Scientist: A tryptophan on a helix lies at the heart of this site on our target, a Glyco_hydro_18 domain-containing protein from Spiruromorpha.

The target sequence is: MAYDLHGHWETNVDLHSKLHPTKGETTNIGTSNTAYAANYWANKGVPKRKIIIGISTYGRGWTLADPKKNAIGSAALSKSSPSTIFPDGGKAAYLEICKYLKEGGRETVEKDGIGAVLIKGKQWFGYDNEKTIKSKMEWLKREGFGGAFIWSLDSDDFTGKSCGKGQYPLTSAVWKELTNNKKSSNFLV

The starting nanobody is: QVQLQESGGGLVQAGGSLRLSCAASGSTFGINAMGWYRQAPGKEREFVAGILLGVLPSYADSVKGRFTISRDNDTVYLQMNSLKPEDTAVYYCAANRLMFFLNIDLIDYWGQGTQVTVSS

Computed backbone of the complex, before any changes:
Amino acid sequence: MAYDLHGHWETNVDLHSKLHPTKGETTNIGTSNTAYAANYWANKGVPKRKIIIGISTYGRGWTLADPKKNAIGSAALSKSSPSTIFPDGGKAAYLEICKYLKEGGRETVEKDGIGAVLIKGKQWFGYDNEKTIKSKMEWLKREGFGGAFIWSLDSDDFTGKSCGKGQYPLTSAVWKELTNNKKSSNFLV
Amino acid sequence: QVQLQESGGGLVQAGGSLRLSCAASGSTFGINAMGWYRQAPGKEREFVAGILLGVLPSYADSVKGRFTISRDNDTVYLQMNSLKPEDTAVYYCAANRLMFFLNIDLIDYWGQGTQVTVSS
Repeated sequence: MAYDLHGHWETNVDLHSKLHPTKGETTNIGTSNTAYAANYWANKGVPKRKIIIGISTYGRGWTLADPKKNAIGSAALSKSSPSTIFPDGGKAAYLEICKYLKEGGRETVEKDGIGAVLIKGKQWFGYDNEKTIKSKMEWLKREGFGGAFIWSLDSDDFTGKSCGKGQYPLTSAVWKELTNNKKSSNFLV
Repeated sequence: QVQLQESGGGLVQAGGSLRLSCAASGSTFGINAMGWYRQAPGKEREFVAGILLGVLPSYADSVKGRFTISRDNDTVYLQMNSLKPEDTAVYYCAANRLMFFLNIDLIDYWGQGTQVTVSS
């Protein structure tokens, strides 16, 4: 439940799996983030060590109203254009996002690693990359959550042919952070 | 239900090598992660090495460059080279289906453990 928090059903672009609220976010908008969603279950009495954080390997996207107005919260006309993997539009797999970056798209990692944005013309995608996953895993360890799962392996660059980062770059980032426990060694027995 | 059977432990002199094996049997479909933990007397159990999807290894810093993990079907191997007395421990095989756990209480399956003793 740590993703799909924002999408093309909204008239303004936002990160569907952002870790923390965007600066200046109001109370209702400030609750549509990964940290709030995970702590909701902890506040319901679920021990944090039993809460598993979902990590998405796809982005959600929009077609911007004005390509020059592309900050989080900017107006959108519609969902993002169809992709090969998501022919209904509004989504793109991470492997497709890597293709868009090679085709002239620009990636920005938002402050504190809360999420990544791709902008290509009027197309706007919010997603996770290796840096934002590292930030989420560090947060997950600090907060004492039990672990992570990937939704889904087939949207990662499973062949390694799209991103130039080897097989499963996002899944590998999660795996390495959860098994490389420099700051979280207190959780190993 | 899955059973994990370790083998290959024993006594070795410092600088020597051992190869641990762990065979999974039973309902092994969907085991995506296999690996090794170890526990020295009076210490907490700690991660040593793991392999995800048969292609993504990860190692504790204390063993990087000396240990190599690999997987063939439902068997995972740990090649341990340049062994040190600090590597003395019971080594436990571990396996998970779909999730990556920090909390060892959530690991799906454990082996019985095999003793590795490195003499100086």

How do they meet?

Colleague: Numbering each chain sequentially, without an antibody scheme, that tryptophan is W175. Binder residues A33 in CDR1 and L52, L56 and S58 in CDR2 gather around it, while CDR3 forms backbone hydrogen bonds with target G146 and A148. All structures and outcomes here are computed and would need confirming by experiment. Each candidate is compared with the reference, the best design so far.

Scientist: What do G50M and F100V do to the nanobody?

Colleague: It ranks about the same, so neither is kept. M50 in CDR2 rests against target W175, but V100 in CDR3 trades phenylalanine's hydrophobic contacts and backbone bond to target A148 for contact with target I52. Gains and losses may cancel.

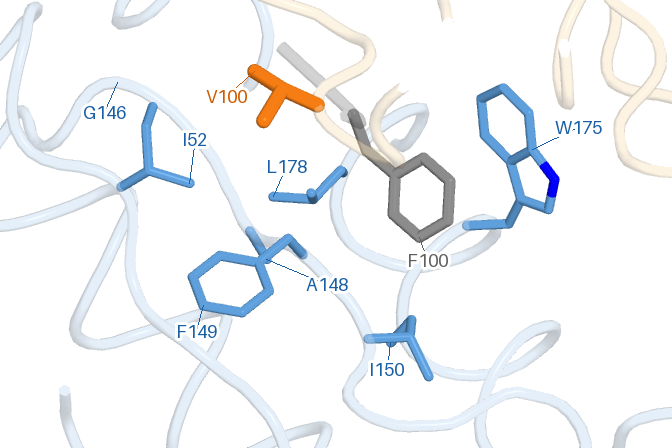
F100V near target I52, A148 and I150, with the old side chain gray, the new one orange and target residues blue. Only one of the repeated predictions is pictured each time, with dashes for its possible hydrogen bonds; only those that persist from model to model count as bonds in the text.

Scientist: And L98F with F100L, both in CDR3?

Colleague: That candidate ranks higher and becomes the reference. L100 keeps the backbone bond to target A148 and leans on W175 instead of I150, T171, V174 and L178. Position 98 only grazes target F149 before and after. Neither edit can be credited alone.

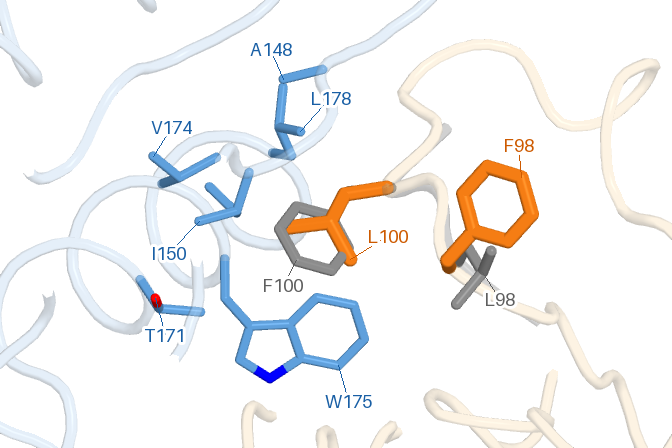
F100L and L98F, with target A148, I150 and W175.

Scientist: What about L56T and N103D?

Colleague: They rank lower. T56 hydrogen-bonds to target S172 but loses leucine's packing against Y168 and T171, while D103 forms a salt bridge with target R49. The new polar contacts may not repay the lost hydrophobic cover.

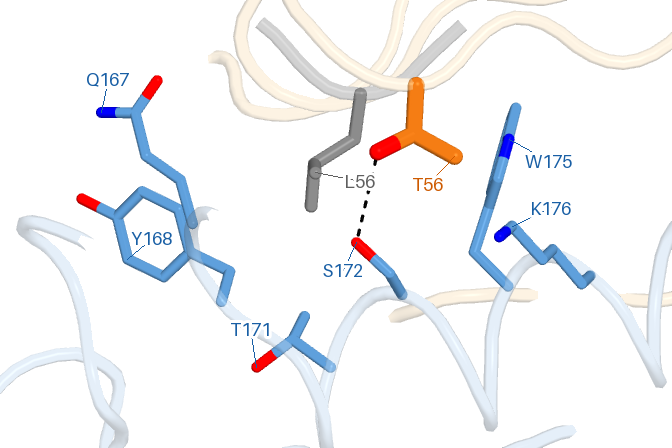
L56T beside target Y168, T171 and S172.

Scientist: How do I51V and S58I fare in CDR2?

Colleague: The pair ranks far lower, with no reliable pose to inspect. Binder I51 hardly meets the target, whereas S58 hydrogen-bonds to target T179. Isoleucine lacks serine's hydroxyl and adds bulk, a plausible but unproven cause.

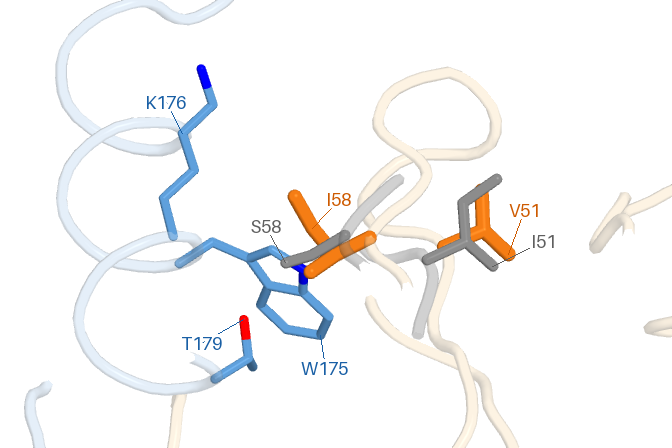
S58I and I51V, with target W175, K176 and T179.

Scientist: Suppose we combine L100F and N103G?

Colleague: The result ranks lower. Phenylalanine regains broad contact with target I150, V174 and L178, but G103 loses asparagine's bonds to the backbone of target R49 and G146. Glycine may loosen the loop, though either edit could be responsible.

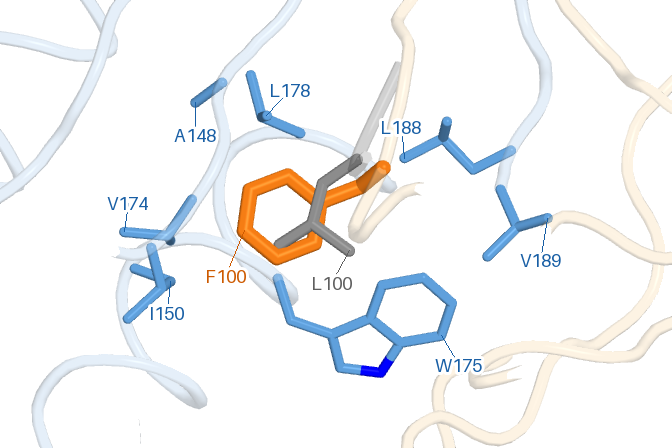
L100F among target I150, V174, W175 and L178.

Scientist: What happens with I51V and N103D together?

Colleague: The ranking is essentially level, and the reference stays. Position 51 remains marginal, and D103 only brushes the target, losing asparagine's hydrogen bonds. That tolerance suggests S58I and L56T drove the earlier declines.

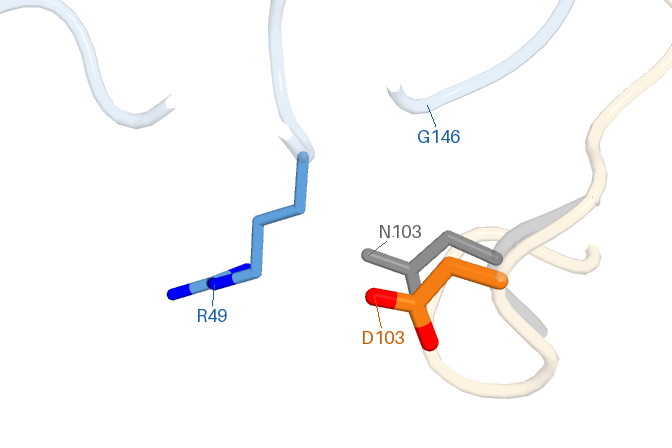
N103D beside target R49 and G146.

Scientist: And F101P with L102R in CDR3?

Colleague: This ranks higher, and both edits carry forward. P101 gives up packing against target I52. R102 retains leucine's contacts with target K141, L178 and G146, and adds hydrogen bonds to the backbone of E177 and N180. Arginine's long stem and polar tip may suit this spot despite the nearby positive charge of target K141. Proline could also help by shaping the loop, where binder M99 shifts and L100 loses its backbone bond.

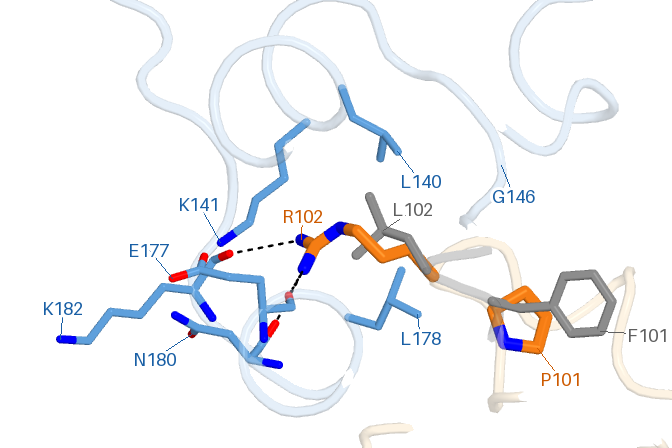
L102R and F101P, with target K141, E177, L178 and N180.

Scientist: Where do L56Q and L106G land?

Colleague: Far lower in the ranking, and the binder cannot be placed with confidence. In the reference, L56 covers target Y168, T171 and S172, while L106 in CDR3 covers target K50, I52 and G146. Removing both leucines probably weakens two separate patches.

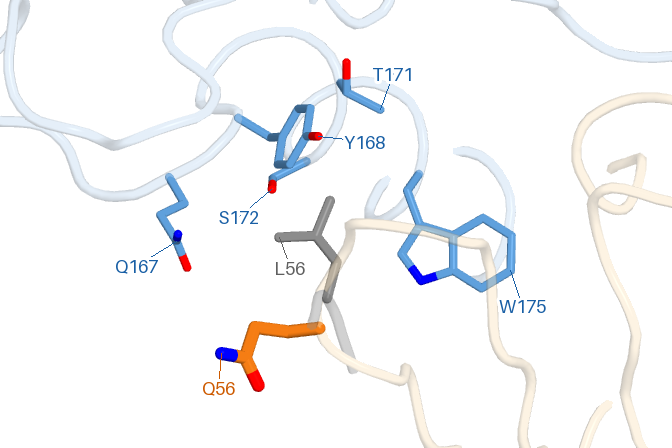
L56Q near target Y168, S172 and W175.

Scientist: What of S58D and L106Y?

Colleague: They rank far lower and yield no trustworthy pose. Aspartate would put a charge where serine meets target W175 and T179, and tyrosine might crowd the space by target K50 and I52. Their effects cannot be separated.

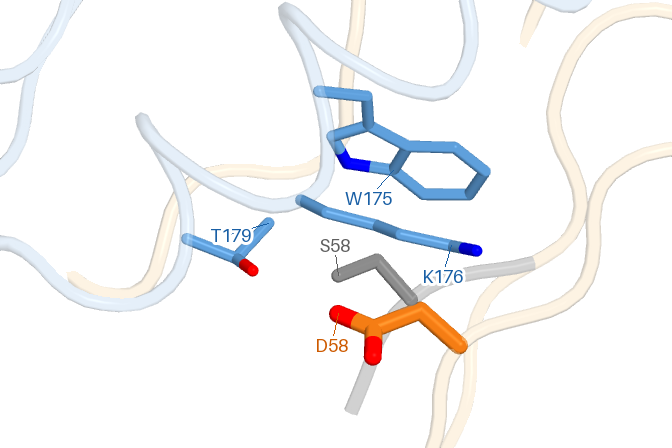
S58D near target W175, K176 and T179.

Scientist: How about L53K with N103H?

Colleague: That combination ranks far lower. K53 in CDR2 keeps contact with target L153 but loses Y168. H103 lies against target R49, G146 and F187 without asparagine's hydrogen bonds, and binder R102 loses its bonds to target E177 and N180. Both loops appear to suffer.

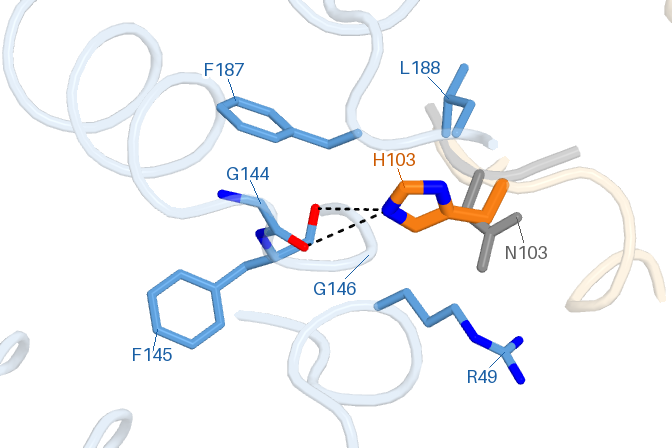
N103H among target R49, G146 and F187.

Scientist: And V55L with L56Q in CDR2?

Colleague: The candidate ranks far lower, with its placement unresolved. Both original residues touch target Y168. L56Q has now appeared in two steep declines, suggesting that glutamine suits this aromatic surface poorly, although it is never isolated.

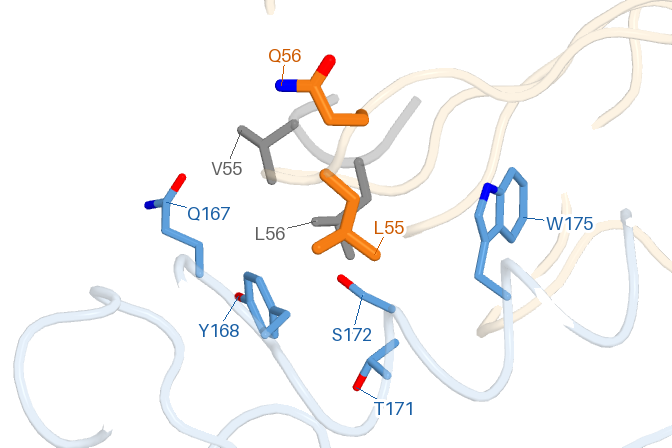
L56Q and V55L, with target Y168, T171 and S172.

Scientist: What comes of I51L and L100A?

Colleague: They rank lower. Position 51 still only skims target W175, while A100 loses leucine's contact with that ring, perhaps because alanine is too short. Binder R102 also loses its backbone bond to target G146.

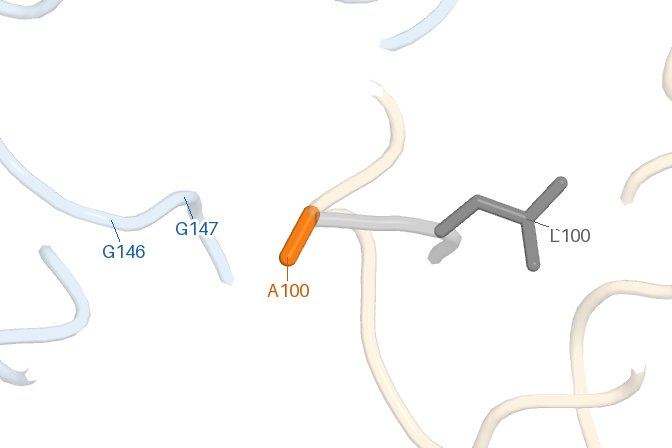
L100A near target G146 and G147, with the old binder laid onto the new pose.

Scientist: What does L106I do?

Colleague: It ranks higher, giving a new reference. Isoleucine touches the same target residues, K50, I52 and G146, so its own contacts don't explain the gain. Its branching may reseat CDR3: binder F98 now meets target F149, M99 moves from target I150, T171 and V174 to I52, and L100 recovers its backbone bond with target A148.

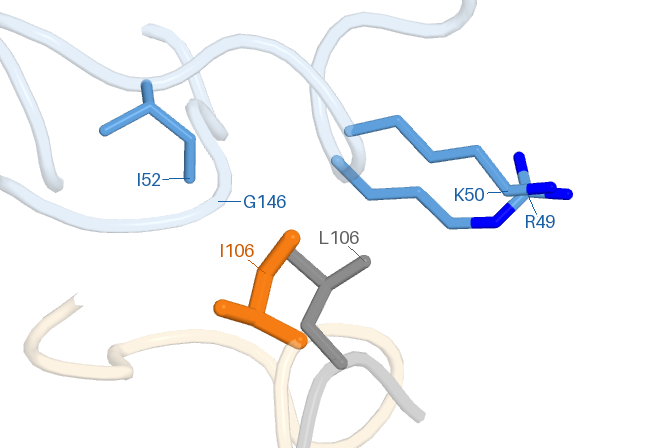
L106I beside target K50, I52 and G146.

Scientist: And I51P with L100R?

Colleague: Those rank far lower, without a dependable pose. Proline may distort the start of CDR2, and arginine would bring charge to where leucine rests on target I150. Either could account for the drop.

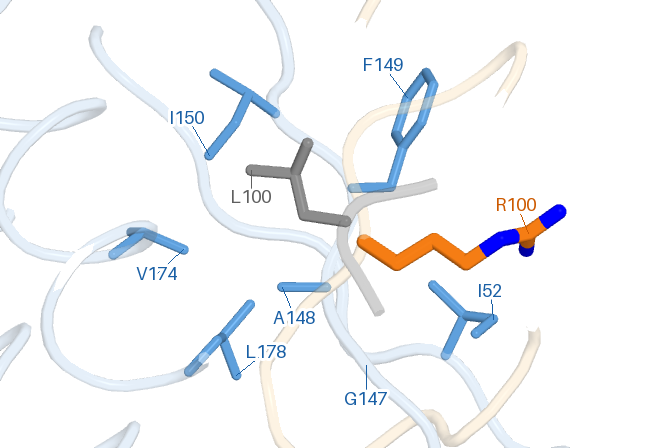
L100R near target A148, I150 and V174, with the variant laid onto the earlier design's pose.

Scientist: How do L53P and L56F compare?

Colleague: They rank far lower, and no convincing complex emerges. Both leucines contact target Y168 in the reference. Proline restricts the backbone and phenylalanine needs more room, so shape may matter here as well as hydrophobicity.

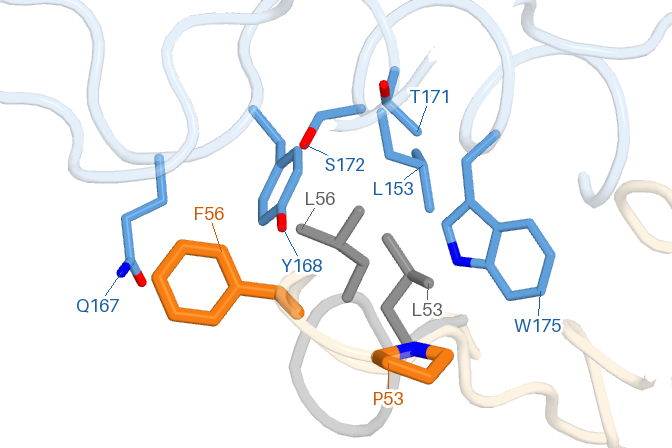
L56F and L53P, with target L153, Y168 and W175.

Scientist: Which design is best overall?

Colleague: The one carrying L98F, F100L, F101P, L102R and L106I. It ranks far higher than the start and has a confidently predicted interface.

Its sequence is: QVQLQESGGGLVQAGGSLRLSCAASGSTFGINAMGWYRQAPGKEREFVAGILLGVLPSYADSVKGRFTISRDNDTVYLQMNSLKPEDTAVYYCAANRFMLPRNIDIIDYWGQGTQVTVSS

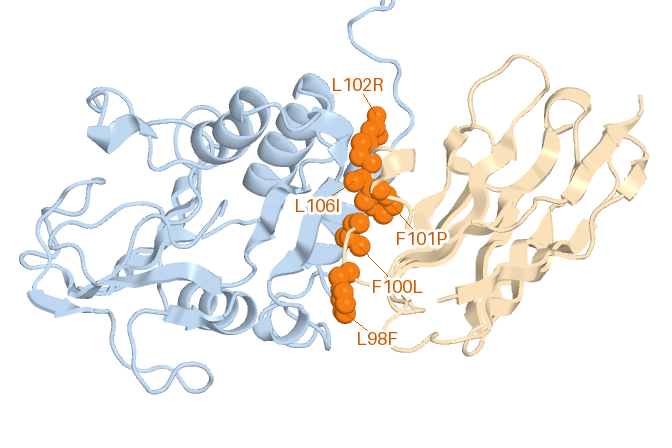
The whole final complex, with the target pale blue, the binder pale orange and side chains that differ from the start as orange spheres.

Scientist: So what does this target want from a binder?

Colleague: The predictions favor hydrophobic cover around target W175 and Y168, supplied by binder A33, L52, L53, V55 and L56, with a small S58 hydrogen-bonding to target T179.

In CDR3, they favor backbone bonds to target A148 and G146, a medium-sized hydrophobic L100, and arginine at 102 reaching the target backbone around N180. F98 and P101 accompany those choices, with their separate contributions unknown. Isoleucine at 106, against target K50 and I52, is the only improvement traced to a single edit. Binder N103 and D105 meet target R49, the latter through a salt bridge, and aspartate seems tolerated at 103.

The predictions disfavor candidates with polar or aromatic replacements at binder 56, lysine or proline at 53, bulk or charge at 58, alanine or arginine at 100, glycine or histidine at 103, and glycine or tyrosine at 106. Those warnings all come from paired edits, so each is an inference.